# Reading the interface between a minibinder and ribosomal protein uL24

The binder covers a surface of strands and loops on large ribosomal subunit protein uL24 from Pseudomonadota, where nonpolar side chains lie among charged ones, many of them basic. The binder has 66 residues and meets this surface with two helices.

Target sequence: MQKIRKNDTVIVIAGNDKGKTGVVQSVDSGRIVVQGINVKNKSIRPNPQTGEKGGHRSVERSIDISNVALYDTQSKEKVRVAVKTLDDGSRVRVNKKTGKTIDGEAK

Starting binder: SEDEEEDERLDDALWDAQDRYVKLLLRILEKGGGSEAEERALERAERRYYRVLRRVRAVKARRAQQ

A model of the two together, with the target as the first chain:
């Protein structure tokens, strides 16, 4: 069962950014992009056809989903996830400590 | 199915290993560093987490080759 979704808050548990937290920007097949994490400077070549003038910019690179954990910034604790089956047979992620649904109502 | 049950067992083991590792990590970070004993315990928990991760990934990769 996939544990991390876009807009979750996570803490980095390995690599150069260990101990940092951020909000998940995207999730793709075991890779994630987290705001402010694994940021690289990238030299941009000028491209007259697009009007791009070049320079430097910061780009968040993806990291392995296994190198992060769900994190609650208010309690400063790792989120322990449990799966709950609703009356209609569907399954949702819940924070085991608080009993609250993690998934929320996304629109 | 047998695959869904196995996946639940594998994921539970991985989750438990991650939980132990992250608990130690957060405790050490909150203190601004750890003793040598705490750092060694963190290293052991980290190694266990990635060992379990590697096993879980290997099982799932073999199944995907079928």
């Amino acid at each position: 069962m996939q544990k991390i979704r876009k807009n979750d808050t996570v803490i980095v548990i390995a690599g150069n950014d260990k101990g940092k937290t951020g909000v998940v920007q995207s999730v793709d097949s075991g890779r994630i992009v987290v705001q402010g994490i694994n940021v690289k400077n990238k030299s941009i070549r000028p491209n007259p056809q697009t009007g791009e003038k070049g320079g430097h910019r910061s780009v968040e690179r993806s990291i392995d989903i296994s190198n992060v954990a769900l994190y609650d910034t208010q309690s400063k604790e790792k989120v322990r996830v449990a799966v709950k089956t609703l009356d209609d047979g569907s399954r949702v992620r819940v924070n085991k400590k608080t009993g609250k649904t993690i998934d929320g109502e996304a629109k | 199915s047998e695959d869904e049950e196995e996946d639940e067992r594998l994921d539970d083991a991985l989750w438990d290993a991650q939980d132990r590792y992250v608990k130690l990590l957060l405790r050490i970070l909150e203190k601004g560093g750890g003793s040598e004993a705490e750092e060694r315990a963190l290293e052991r928990a980290e190694r266990r987490y990635y060992r379990v991760l590697r096993r879980v990934r290997a099982v799932k990769a073999r199944r995907a080759q079928q």

All structures here are generated by modelling, and all binding effects are predicted from them rather than measured. Each round makes substitutions in the parent sequence, meaning the best design so far. Target residues are marked as such, and all others are the binder's.

## Helix 2 and the nonpolar face of helix 1

Problem: Suppose we introduce Tyr49Arg. What happens to predicted binding?

Solution: Predicted binding decreases sharply. Tyr49, on helix 2, rests against target Ile13 and hydrogen-bonds to the backbone of target Ser66. The variant cannot be placed reliably, but a flexible, charged arginine is plausibly a poor replacement for a ring on a nonpolar surface.

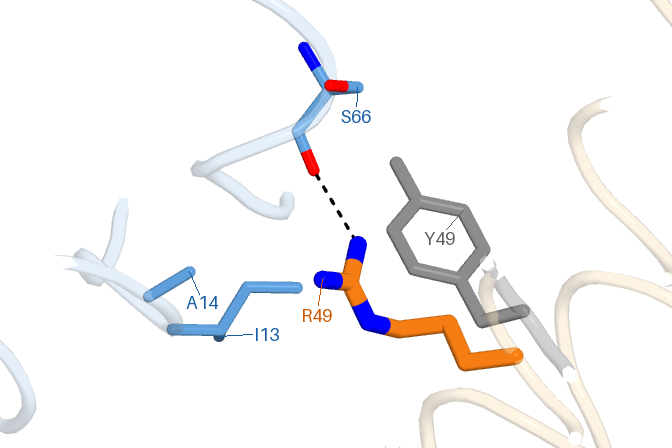
Tyr49Arg near target Ile13, Ala14 and Ser66, with the old side chain gray, the new one orange and target residues blue. Dashes in these pictures mark polar contacts in a single prediction; only those that persist from model to model count as bonds in the text.

Problem: How does Tyr49Gln fare against the parent sequence?

Solution: It is predicted to fare worse. Glutamine keeps neither of tyrosine's contacts, probably lacking the reach and flat surface. Elsewhere, Trp15 gains a hydrogen bond to the backbone of target Val79, and Leu26 leaves target Tyr71.

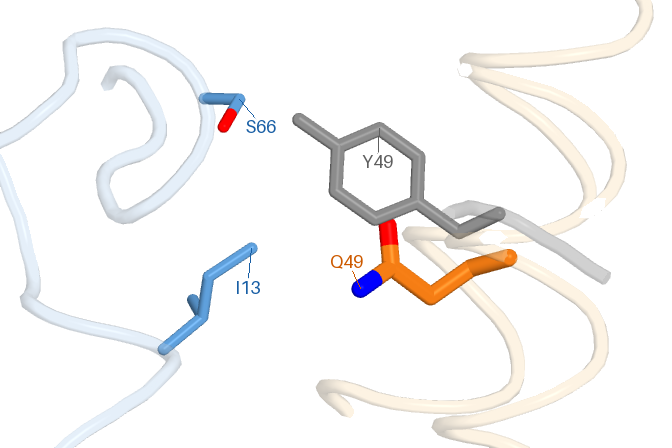
Tyr49Gln beside target Ile13 and Ser66.

Problem: For Leu26Glu+Tyr49Trp, which way does predicted binding move?

Solution: Steeply downward, with no dependable placement. Leu26, on helix 1, had nestled against target Tyr71 and Glu77. Glutamate there might repel that target glutamate, and tryptophan might not fit the tyrosine's place, but the effects cannot be separated.

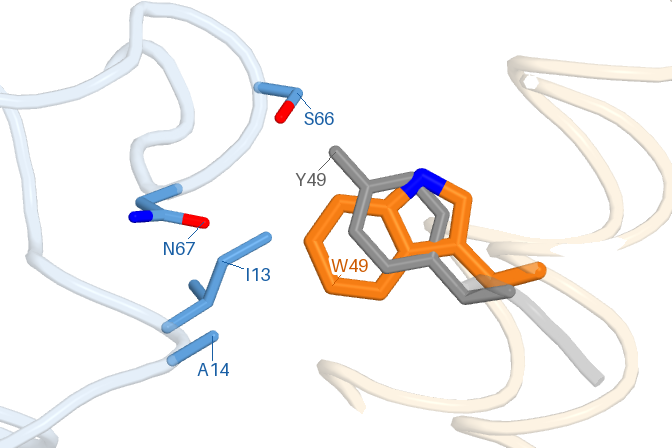
Tyr49Trp with target Ile13, Ala14, Ser66 and Asn67.

Problem: What happens to binding if we introduce Leu53Tyr?

Solution: Predicted binding stays put, so leucine remains. The larger helix 2 side chain still touches target Ser66 and also reaches target Met1. Asp12 gains a salt bridge to target Lys96 and Tyr50 engages target Ser66, while Leu26 loses target Tyr71. Extra contacts need not add up to a better design.

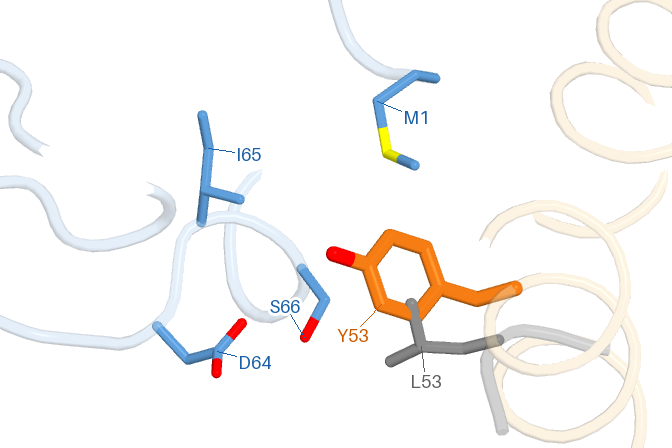
Leu53Tyr among target Met1, Asp64, Ile65 and Ser66.

Problem: How does Val22Gln+Leu26Asp compare with the parent sequence?

Solution: It is predicted to fare far worse, and its position on the target is uncertain. Val22 had lain against target Ile13 and Lys78, a helical turn from Leu26. Making both polar probably spoils a nonpolar strip on helix 1, though neither substitution can be blamed alone.

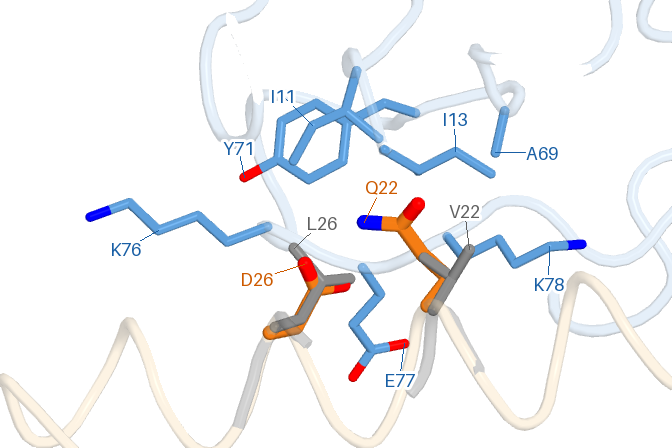
Val22Gln+Leu26Asp laid onto the parent's pose, near target Ile13, Tyr71, Glu77 and Lys78.

## Along helix 1 and across to target Asn67

Problem: For Glu8Ala+Asp12Glu, what is the direction of any change?

Solution: Upward: predicted binding improves, and this becomes the parent sequence. Position 8 has no lasting target contact before or after. Asp12 had none either, but Glu12 forms salt bridges with target Arg80 and Lys96. Glutamate's extra methylene plausibly supplies the reach, although helix-favoring Ala8 may also contribute.

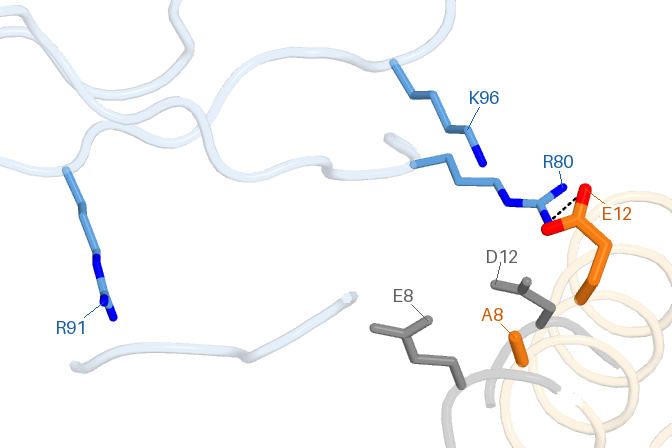
Glu8Ala+Asp12Glu with target Arg80, Arg91 and Lys96.

Problem: Suppose we introduce Leu25Glu. What happens to binding?

Solution: Predicted binding falls sharply, and no trustworthy arrangement emerges. Leu25 had pressed against target Ile13 and Lys18. Despite the nearby lysine, the cost of stripping water from a carboxylate beside isoleucine probably dominates.

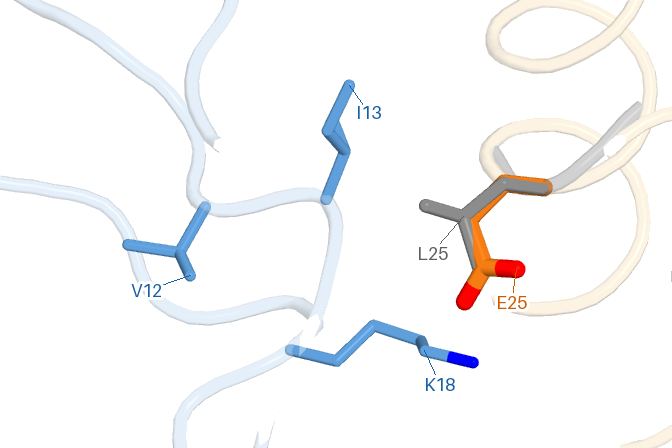
Leu25Glu laid onto the parent's pose, beside target Val12, Ile13 and Lys18.

Problem: How does Tyr50Phe fare against the parent sequence?

Solution: About equally in the prediction, and tyrosine stays. This helix 2 ring still touches target Ala14, but removing its hydroxyl removes the hydrogen bond to target Asn67. That bond apparently adds little.

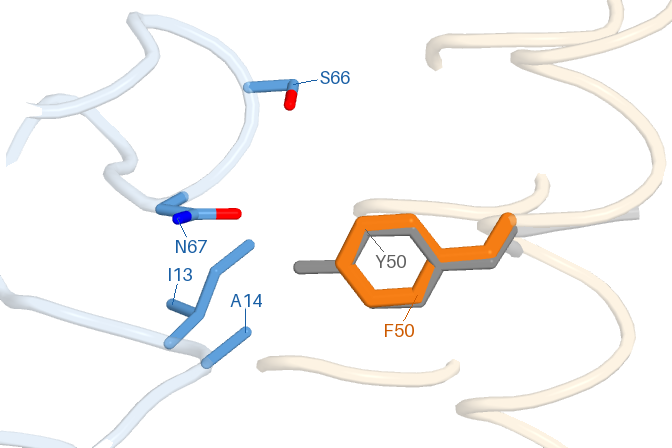
Tyr50Phe near target Ile13, Ala14, Ser66 and Asn67.

Problem: Which way does Asp16Ala+Leu25Met move binding?

Solution: No directional change is predicted, and the pair is not kept. Ala16 gives up a salt bridge to target Arg80, while Met25 retains target Ile13 and Lys18 and adds target Ile11. Among other shifts, Asp19 also loses its bridge to target Arg80. Position 25 seems to accept a flexible nonpolar chain, though a gain and a loss could be cancelling.

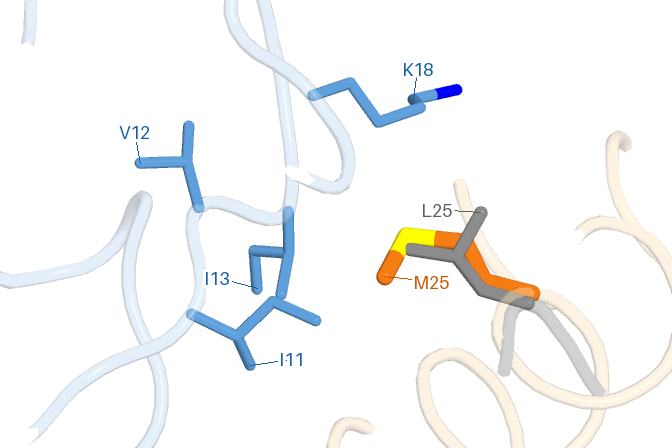
Leu25Met with target Ile11, Val12, Ile13 and Lys18.

## Around target Arg80 and Ser66

Problem: What happens to binding with Trp15Glu?

Solution: Predicted binding increases, and Glu15 enters the parent sequence. Tryptophan had leaned on target Gln2 and Arg80. Glutamate still lies against target Arg80, hydrogen-bonds to it through the binder backbone, and forms a salt bridge with target Lys78. This basic patch appears to prefer complementary charge to aromatic bulk.

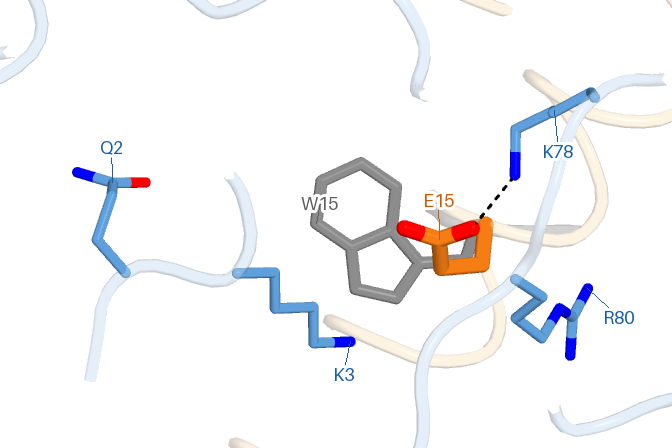
Trp15Glu among target Gln2, Lys3, Lys78 and Arg80.

Problem: How does Leu53Val compare with the parent sequence?

Solution: It is predicted to fare about equally and is not adopted. Valine preserves the contact with target Ser66. Among changes elsewhere, Gln18 gains target Lys3 and Ala69, while Glu46 loses its salt bridge to target Lys18. With tyrosine also tolerated, size seems to matter little at position 53.

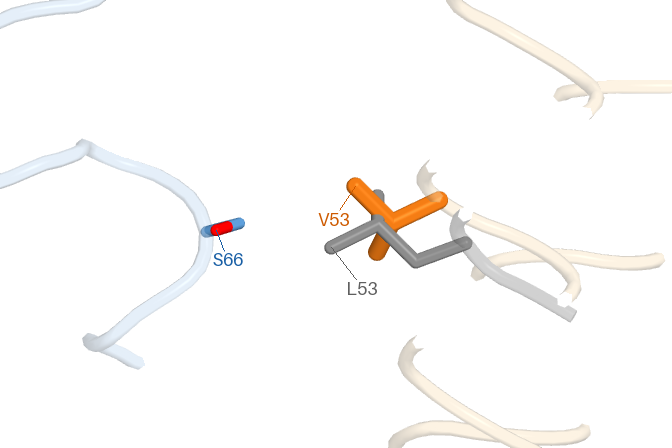
Leu53Val beside target Ser66.

Problem: For Asp3Tyr+Glu15Asp+Leu42Ser, which way does binding move?

Solution: Upward: predicted binding improves, and all three substitutions carry forward. Positions 3 and 42 make no persistent target contact in either form. Asp15 forms salt bridges with target Lys3, Lys78 and Arg80, whereas Glu15 bridged only to target Lys78. Nearby, Asp19 trades its bridge to target Lys78 for contact with target Arg80. The shorter acid may sit better in this cluster, but the round does not isolate it.

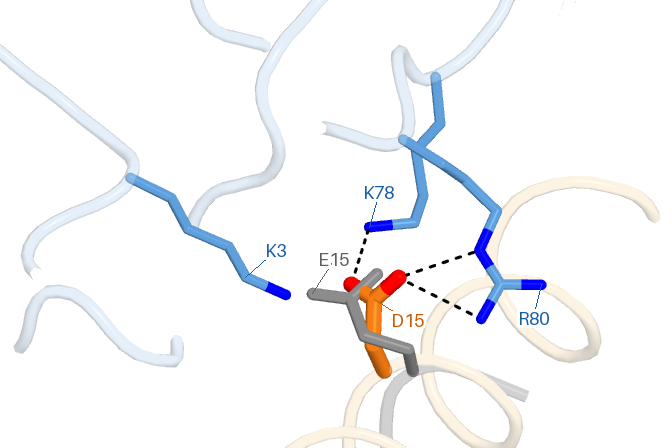
Glu15Asp with target Lys3, Lys78 and Arg80.

Problem: Suppose we introduce Tyr49Ser. What happens to binding?

Solution: Predicted binding decreases greatly. Serine holds neither target Ile13 nor Ser66. On the other helix, Gln18 loses target Ile13 and its hydrogen bond to the backbone of target Val68. A hydroxyl without the ring seems insufficient, and the ring may help seat both helices.

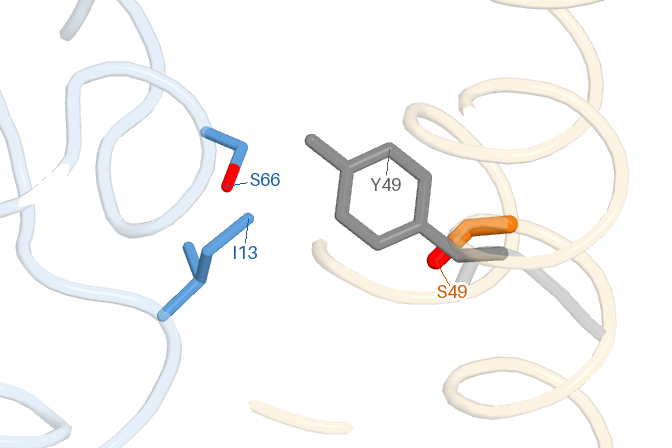
Tyr49Ser near target Ile13 and Ser66.

Problem: How does Glu2Pro+Asp15Glu+Tyr50Phe fare against the parent sequence?

Solution: About equally by prediction, so the parent sequence stands. Position 2 stays free of stable contacts, and Phe50 again loses the bond to target Asn67. Glu15 bridges to target Lys3 and Lys78 but only rests against target Arg80. Either acid seems workable, which cautions against crediting Asp15 alone for the earlier gain.

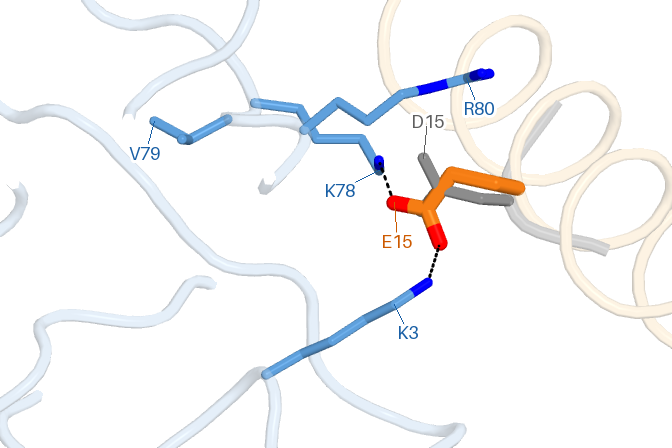
Asp15Glu among target Lys3, Lys78, Val79 and Arg80.

## Helix 1 from target Gly19 to Arg80

Problem: For Val22Ala+Leu29Phe, what is the direction of any change?

Solution: Downward: predicted binding deteriorates. Ala22 keeps target Lys78 but no longer reaches target Ile13, and Gln18 loses a hydrogen bond to target Lys78. Leu29 only grazed target Gly19, whereas Phe29 lies against target Lys18 and Gly19. Added contact at the edge may fail to repay a gap at the centre, though either substitution could be responsible.

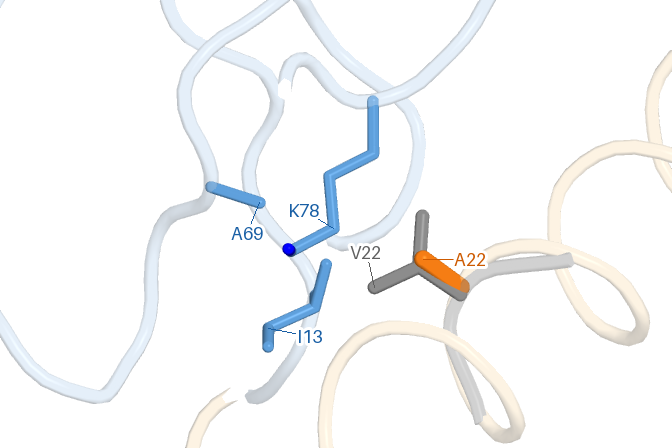
Val22Ala with target Ile13, Ala69 and Lys78.

Problem: What happens to binding with Asp15Glu+Leu25Ile+Leu26Tyr?

Solution: Predicted binding drops steeply. Glu15 again loses the bridge to target Arg80, and Ile25 keeps target Ile13 and Lys18. Tyr26 retains target Tyr71 but exchanges target Glu77 for Lys76, while Gln18 and Val22 both lose target Ile13. Since Glu15 was tolerated earlier, isoleucine's branching or tyrosine's bulk may be nudging helix 1 out of place.

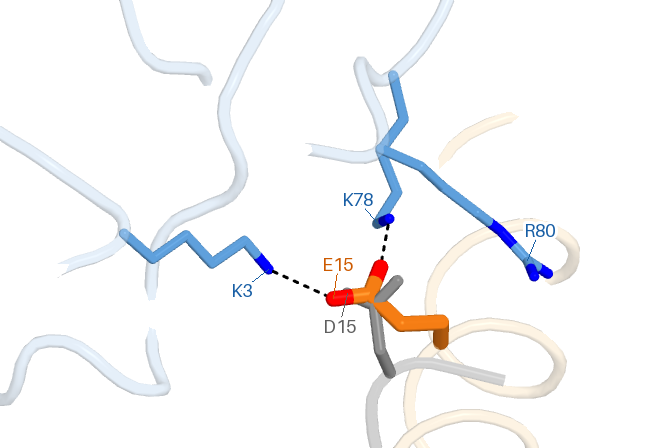
Asp15Glu beside target Lys3, Lys78 and Arg80.

Problem: How does Asp16Glu compare with the parent sequence?

Solution: It is predicted to fare about equally, and aspartate stays. The salt bridge to target Arg80 dwindles to a glancing contact. Together with the Ala16 round, this suggests the bridge is dispensable, perhaps because other acids engage that arginine.

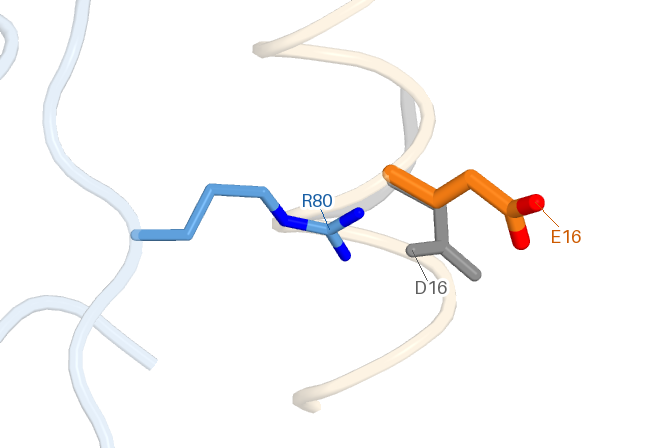
Asp16Glu near target Arg80.

## The whole interface

The best design carries Asp3Tyr+Glu8Ala+Asp12Glu+Trp15Asp+Leu42Ser. It is predicted to bind far better than the starting binder, with a confidently modelled interface.

Final binder: SEYEEEDARLDEALDDAQDRYVKLLLRILEKGGGSEAEERASERAERRYYRVLRRVRAVKARRAQQ

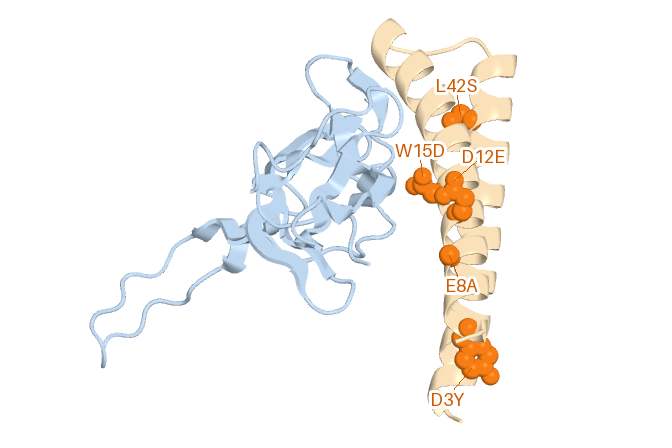
The final complex, with the target pale blue, the binder pale orange and side chains that differ from the start as orange spheres.

The predictions favor a close-fitting, largely nonpolar cover over target Ile13, formed by Gln18, Tyr21, Val22, Leu25 and Tyr49, with Leu26 alongside on target Tyr71. Gln18, Tyr21 and Tyr49 also hydrogen-bond to the target backbone, although the first two are untested by substitution. Position 49 favors tyrosine over every replacement tried, and positions 22, 25 and 26 appear to suit medium-sized aliphatic chains.

Beside this core, the predictions favor acids at positions 12 and 15, facing target Lys3, Lys78, Arg80 and Lys96: glutamate at 12, and either acid at 15. Positions 16, 50 and 53 tolerate the changes tried. The predictions argue against putting charge into the nonpolar strip, shrinking Tyr49, or reshaping helix 1 in ways that uncover target Ile13.